The target was a bacterial S-adenosylmethionine tRNA ribosyltransferase.

Target sequence: MKIDDSMITRAIFALLSQRANDDSICPSDVARVLSADEALWRALMPDIRRVAACLAEADVLRITQGELTLPPNAIGSGPIRLRRGRLMR

Starting minibinder sequence: SEEEIEEKIAEELLEELAKEMSPEEVEKFRKNKDKLKELYRDVRRLIKKGIKNIELVAAALTFSLFLEVLGEAHEDVAEKLAKKVIKLAKKN

Here is the predicted structure of the unmutated complex.
């Protein structure tokens, strides 16, 4: 199974486009869209977090923890939410 | 001038879209030519800022634009257009 960064990005956009502009998703929401197999989608989590950070650096996404917006280079390993960024239409 | 460059860029992008899309779809982008120019400006600015993986980011921005203008993704076309935008942004 070869899920690449482009597939992850499209899944993020598909999920966010289905929601109100101020809503959020979590990385596991993205992972479960990409694979129904729990072992496989859990294995995707590091790649999803890395892609989300890349998009957040470009203001395409915004990454939050509670009410705090996290710097893209310091999202750590704790729970996060993915939100529309300034450049996402 | 920058305005002349952006106008030429928008026309090149419309020509690229015409190769892949119906005349009706291309007309929607023609009516939104300013958004094509904005995509170019955003990608150019991000290249100058040194954003990692500009190909992924430009594809994401182009994908977002397609959803806004057309209401649908046209994933392969969006990726092709994003590559063209990057090429033009690096050239100017």
């Amino acid at each position: 199974m070869k899920i690449d960064d482009s597939m992850i990005t499209r899944a993020i956009f598909a999920l966010l486009s289905q929601r109100a502009n101020d809503d959020s998703i979590c990385p596991s929401d993205v992972a479960r869209v990409l694979s129904a197999d729990e072992a496989l989608w859990r294995a995707l989590m590091p790649d999803i977090r890395r892609v989300a950070a890349c998009l957040a650096e470009a203001d395409v996404l915004r990454i939050t923890q509670g009410e705090l917006t996290l710097p893209p280079n310091a999202i750590g390993s704790g729970p996060i939410r993915l939100r529309r960024g300034r450049l996402m239409r | 001038s920058e305005e002349e460059i952006e106008e030429k860029i928008a026309e090149e992008l419309l020509e690229e879209l015409a190769k892949e899309m119906s005349p009706e779809e291309v007309e929607k982008f023609r009516k939104n030519k300013d958004k094509l120019k904005e995509l170019y400006r955003d990608v150019r600015r991000l290249i100058k800022k040194g954003i990692k993986n500009i190909e992924l980011v430009a594809a994401a921005l182009t994908f977002s634009l397609f959803l806004e203008v057309l209401g649908e993704a046209h994933e392969d076309v969006a990726e092709k257009l994003a590559k063209k935008v990057i090429k033009l942004a690096k050239k100017n």

All structures and effects on binding described here were computed, not measured.

## Variant 1: E68A and E75P

E68A and E75P were evaluated together, and the predicted effect on binding was favorable. The binder's Glu68 had formed a salt bridge with target Arg89, which Ala68 hardly reached, and binder Glu38 lost its bridge to that arginine too. Pro75 rested against target Arg10, as Glu75 had. These contacts did not explain the improvement, but both replacements were carried forward, making this variant the incumbent, or best design so far.

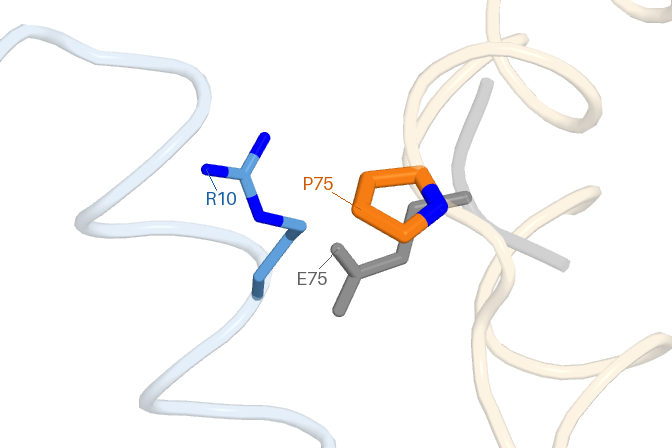
E75P beside target Arg10, with the old side chain gray, the new one orange and the target blue. Throughout, dashed lines are the polar contacts of just the one model drawn; the description keeps to bonds found in a majority of the models.

## Variant 2: L67F and P75I

The binder was changed by L67F and P75I, and a large predicted enhancement followed. Leu67, on the binder's fourth helix, had touched only target Phe13, whereas Phe67 spanned target Arg10, Phe13, Ala14 and Ser17. On the fifth helix, Ile75 kept target Arg10 and added Met7. Binder Ala60 also reached target Leu55, and the backbone of binder Ala73 gained a hydrogen bond to Arg10. Broader nonpolar coverage of the target helix probably helped, though neither replacement could be credited alone. Both entered the incumbent.

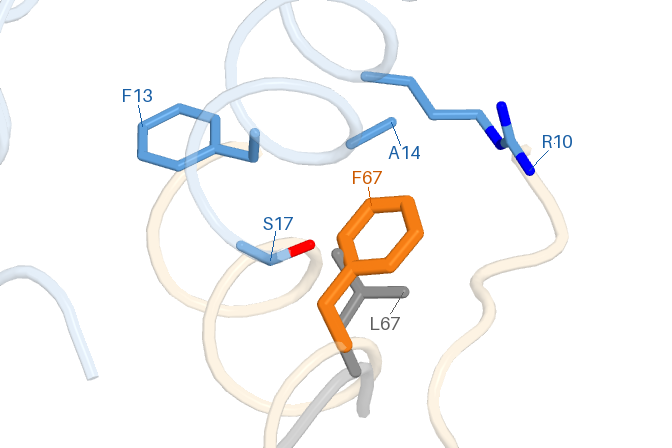
L67F with target Arg10, Phe13, Ala14 and Ser17.

## Variant 3: L56Y and V57W

The prediction marked L56Y with V57W as strongly affinity-reducing. On the incumbent's fourth helix, Leu56 lay against target Asp5 and Cys54, and Val57 against target Ala58. The variant could not be placed reliably on the target, so its contacts were unknown. Two adjacent aromatic rings may have needed more room than this patch offered.

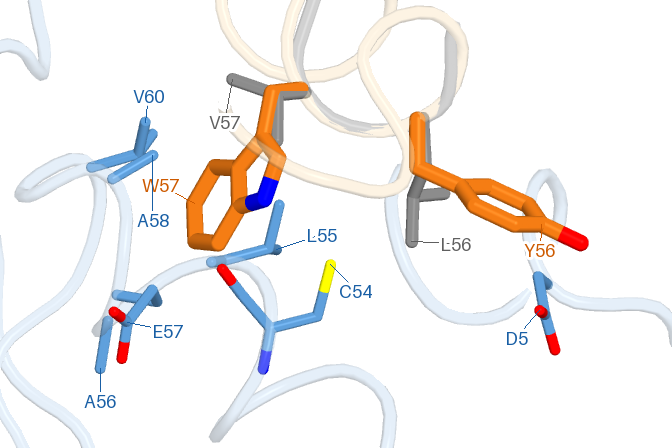
L56Y and V57W laid onto the incumbent's pose, near target Asp5, Cys54 and Ala58.

## Variant 4: L46M and I51W

As modelled, L46M with I51W was a large loss for binding. Leu46, on the binder's third helix, had sat against target Ala58, while Met46 only grazed Ala58 and Leu87. In a binder loop, Trp51 met the same target residues as Ile51, Glu57 and Ala58. The pair seemed to loosen one contact while adding bulk that found no new partner.

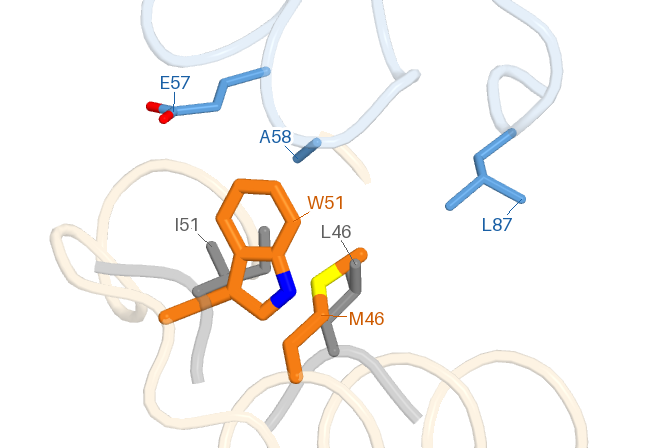
I51W and L46M with target Glu57, Ala58 and Leu87.

## Variant 5: L39Q and E79K

Binding was computed for the variant carrying L39Q and E79K, and the result was a gain over the incumbent. Leu39, on the binder's third helix, had made no steady contact, but Gln39 hydrogen-bonded to target Arg89. On the fifth helix, Lys79 gave up Glu79's hydrogen bond to target Ser6 and merely brushed it. Binder Glu38 also settled against Arg89, and binder Leu46 against target Leu87. Better engagement around Arg89 plausibly outweighed the lost bond, although the replacements were not tested separately. Both were kept.

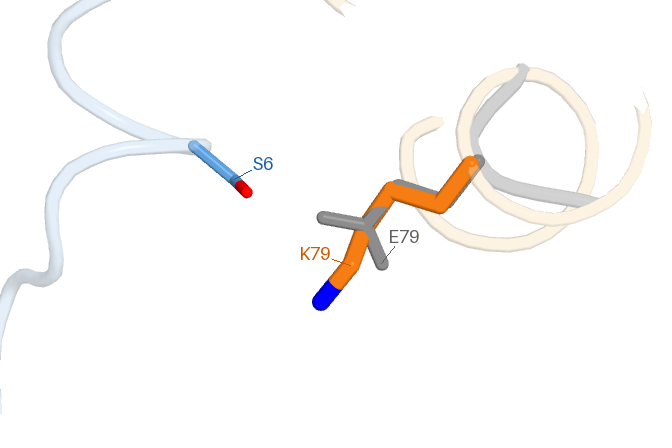
E79K beside target Ser6.

## Variant 6: D42E and S64T

D42E and S64T were assessed, and the computed verdict was strongly unfavorable. Binder Asp42 had formed a salt bridge with target Arg89, while binder Ser64 had touched target Phe13 and Arg89 and hydrogen-bonded to the arginine's backbone. Glu42 instead met target Leu87, and Thr64 target Met88. Binder Gln39 lost its bond to Arg89 as well. Each replacement added just one carbon, suggesting that this polar network depended on exact geometry.

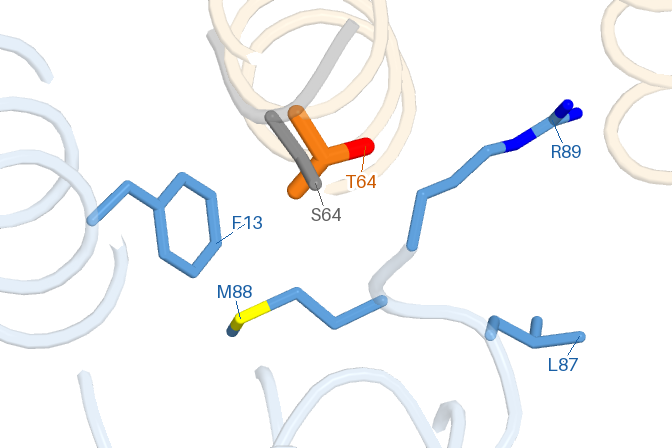
S64T with target Phe13, Leu87, Met88 and Arg89.

## Variant 7: F67M and A68V

The binder received F67M and A68V, and severe impairment of predicted binding followed. Of the target patch that Phe67 had covered, from Arg10 to Ser17, Met67 retained only a faint touch on Ser17. Val68 leaned on target Arg89, as Ala68 did in the incumbent. Losing the broad, rigid ring was the likelier cause, though valine could have contributed.

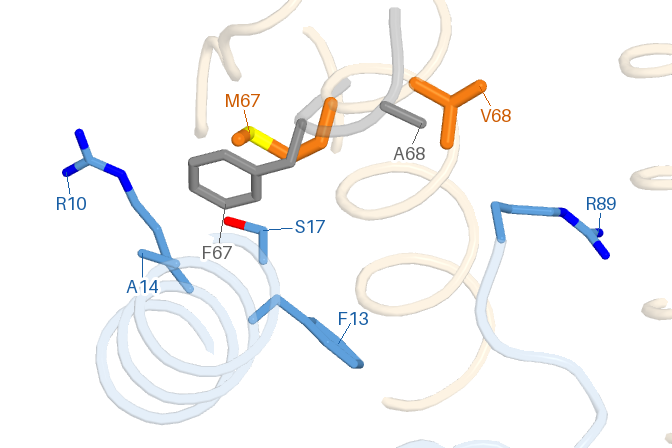
F67M and A68V with target Arg10, Phe13, Ala14, Ser17 and Arg89.

## Variant 8: A60S and I75Y

A60S with I75Y was predicted to be sharply affinity-reducing. Binder Ala60 had nestled against target Phe13 and Leu55, but Ser60 only skimmed these and target Thr9 and Val60. Tyr75 kept target Arg10 while losing Met7, and binder Phe67 came away from Arg10. A hydroxyl may have suited the largely nonpolar site at binder position 60 poorly, and tyrosine may have disturbed its neighbors.

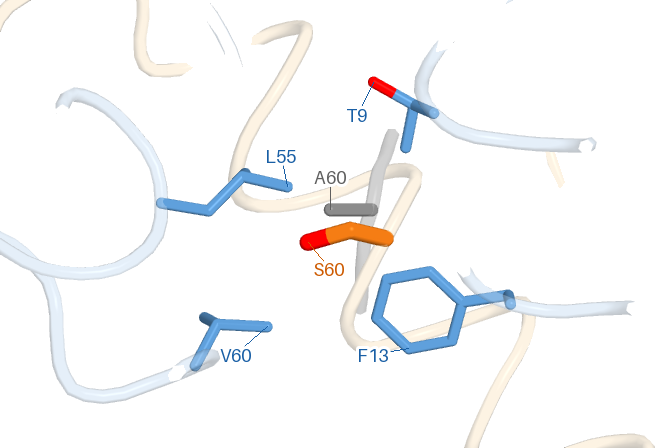
A60S with target Thr9, Phe13, Leu55 and Val60.

## Variant 9: A60L and A73T

By the prediction, A60L with A73T was a heavy loss for binding. No dependable bound arrangement emerged. In the incumbent, Ala60 fitted against target Phe13 and Leu55, and loop residue Ala73 offered its backbone to target Arg10. Leucine might have crowded the first site, or branched threonine reshaped the loop, but there were no contacts to confirm either.

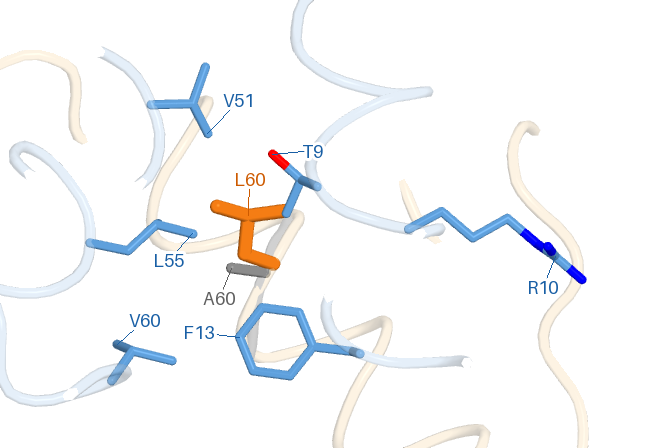
A60L laid onto the incumbent's pose, near target Thr9, Phe13, Leu55 and Val60.

## Variant 10: V57Y and F67M

Binding was modelled for V57Y with F67M, and the result fell far below the incumbent. Binder Val57 had touched target Ala58, and binder Phe67 the patch around target Phe13, but the variant's placement was too uncertain to read. Both an aromatic at 57 and methionine at 67 had appeared in earlier losing pairs, so either could have been responsible.

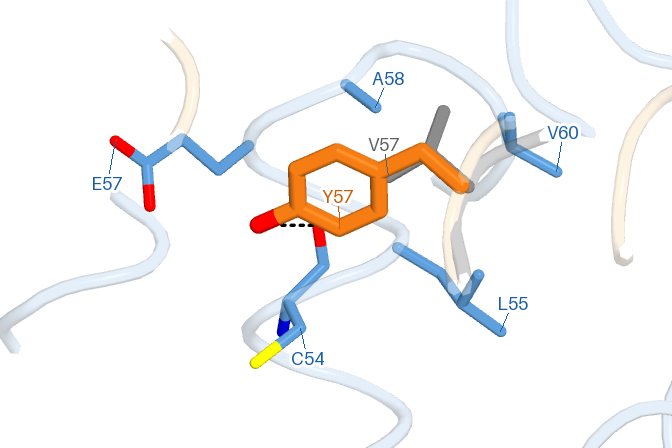
V57Y with target Cys54, Leu55, Glu57, Ala58 and Val60.

## Variant 11: E38D and I75Y

E38D and I75Y were evaluated, and the prediction was highly unfavorable. Binder Glu38 had lain along target Arg89 and formed a salt bridge with it. Asp38 kept the charge but scarcely reached the arginine, presumably because it was a carbon shorter. Tyr75 again lost target Met7, and binder Phe67 and Ala73 both lost their hold on target Arg10. Contacts with both arginines had thus suffered.

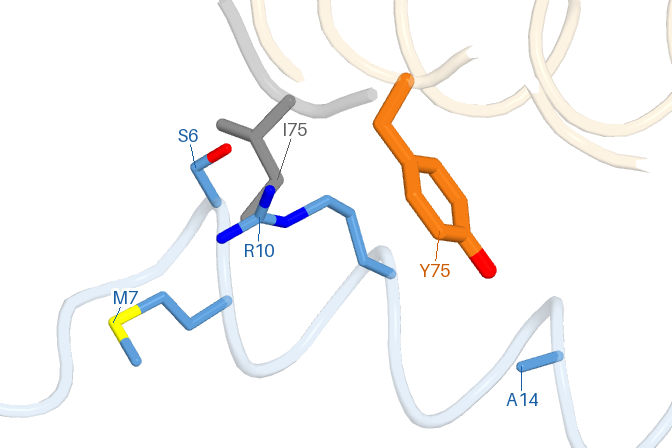
I75Y with target Ser6, Met7, Arg10 and Ala14.

## Variant 12: D42E and F67I

The binder was altered by D42E and F67I, and computed binding dropped steeply. Glu42 again failed to reproduce Asp42's salt bridge with target Arg89, only glancing off target Leu87. Ile67 retained just target Phe13 from the ring's patch, and binder Ala73 lost its bond to target Arg10. Preserving charge and hydrophobicity was apparently not enough when length and shape changed.

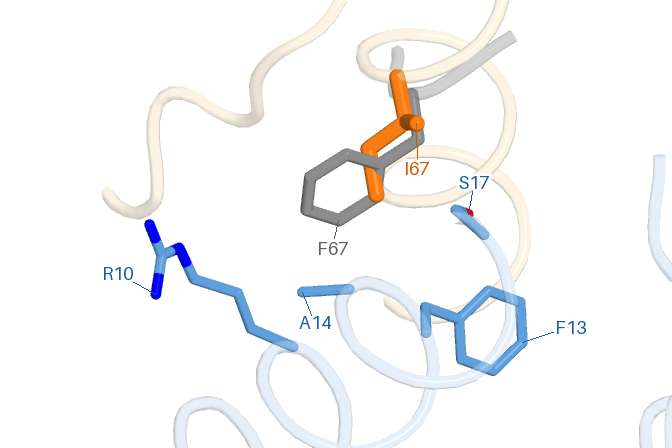
F67I with target Arg10, Phe13, Ala14 and Ser17.

## Variant 13: A73N and I75D

The computation classed A73N with I75D as greatly affinity-reducing. Binder Asp75 gained a salt bridge with target Arg10 but gave up isoleucine's contact with target Met7. Asn73 lacked alanine's backbone bond to Arg10, and binder Phe67 lost target Arg10 and Phe13. The new charge pair seemingly could not repay the lost packing and hydrogen bond.

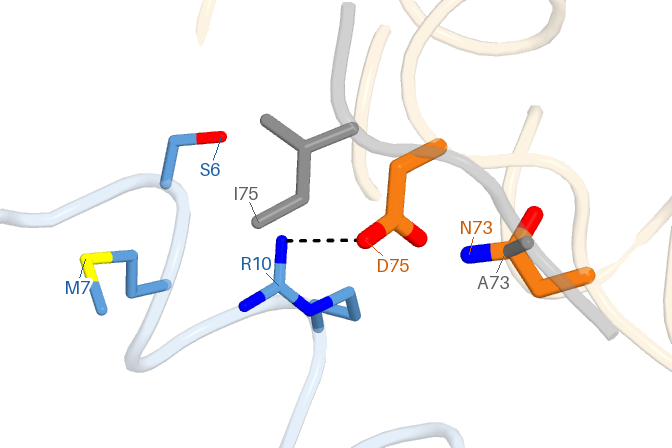
I75D and A73N with target Ser6, Met7 and Arg10.

## Variant 14: D42Q and L56H

As computed, D42Q with L56H was a major loss for binding. The binder's neutral Gln42 could not keep Asp42's salt bridge with target Arg89, and binder Gln39 lost its hydrogen bond there too. His56 traded leucine's contacts with target Asp5 and Cys54 for target Val51 and a hydrogen bond to Thr9. These new partners apparently did not compensate.

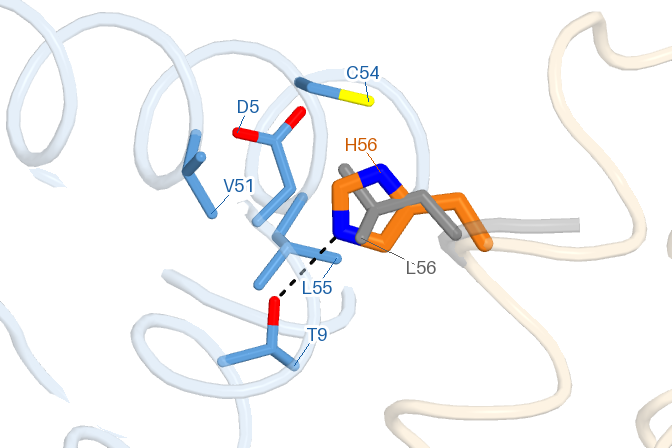
L56H with target Asp5, Thr9, Val51, Cys54 and Leu55.

## Variant 15: A60K and A68D

Binding was examined for A60K with A68D, and the predicted result was a large loss relative to the incumbent. Binder Ala60 had faced target Phe13 and Leu55, and binder Ala68 target Arg89. Aspartate might have paired with that arginine, but no trustworthy complex was obtained. Burying a long, charged lysine among nonpolar residues was one plausible obstacle.

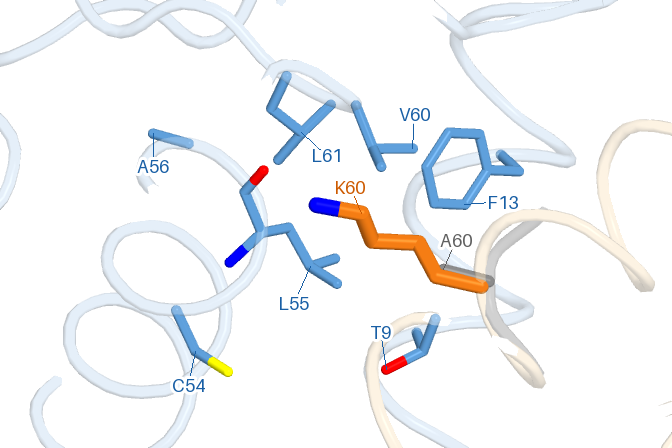
A60K laid onto the incumbent's pose, near target Thr9, Phe13, Leu55 and Val60.

## Variant 16: A60L and F63W

A60L and F63W were assessed, and the modelled effect was very unfavorable. Binder Leu60 added target Thr9, Val60 and Met88 to alanine's partners, while binder Trp63 kept target Thr9 and Arg10 and added Phe13. Elsewhere, however, binder Leu56, Ser64 and Phe67 lost their packing against target Cys54, Arg89 and Arg10, respectively. The larger side chains may have won local contacts by displacing the rest of the fourth helix.

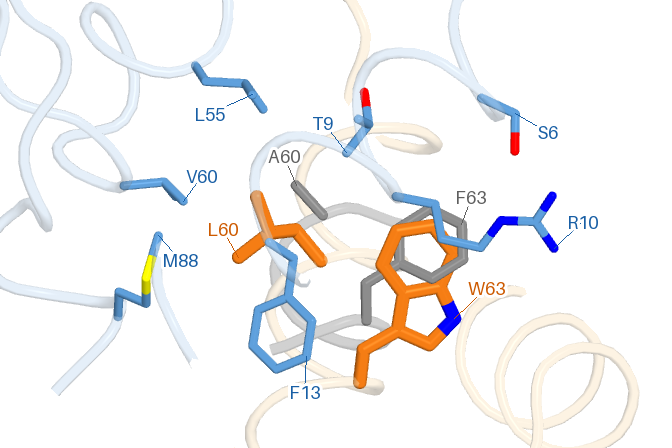
A60L and F63W with target Thr9, Arg10, Phe13, Leu55, Val60 and Met88.

## What the predictions favored

The best design was variant 5, which carried L39Q, L67F, E68A, E75I (by way of proline) and E79K, and was predicted to bind far better than the start.

Final sequence: SEEEIEEKIAEELLEELAKEMSPEEVEKFRKNKDKLKEQYRDVRRLIKKGIKNIELVAAALTFSLFFAVLGEAHIDVAKKLAKKVIKLAKKN

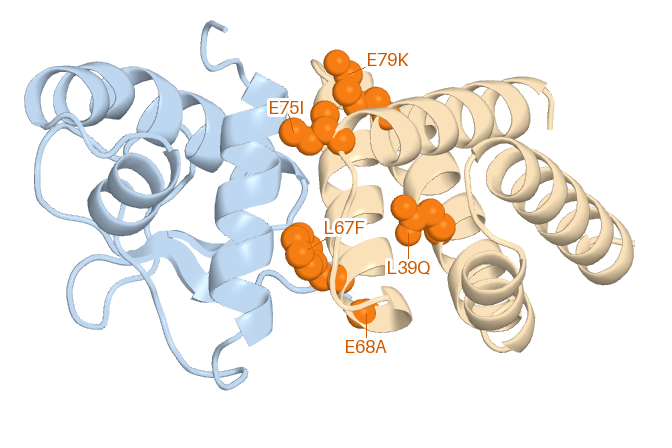
The final complex, with the target pale blue, the binder pale orange and side chains that differ from the start as orange spheres.

Along the target helix bearing Met7, Arg10 and Phe13, the predictions favored nonpolar coverage from the binder: phenylalanines at 63 and 67 and isoleucine at 75, with the Ala73 backbone bonding to Arg10. Around target Arg89, they favored precisely sized polar groups, namely binder Glu38, Gln39, Asp42 and Ser64, beside a small Ala68. Against target Cys54, Leu55, Ala58, Val60 and Leu87, the binder kept aliphatic Leu46, Ile51, Leu56, Val57 and Leu61, and a compact Ala60.

The predictions disfavored variants with aromatics at binder positions 51, 56, 57 or 75, bulk or polarity at 60, loss of the ring at 67, or altered length or charge at 38, 42 or 64. Because replacements came in pairs, these preferences remained inferences. Overall, the predictions favored keeping both target arginines and the nonpolar surface engaged together, rather than adding a contact at the expense of existing ones.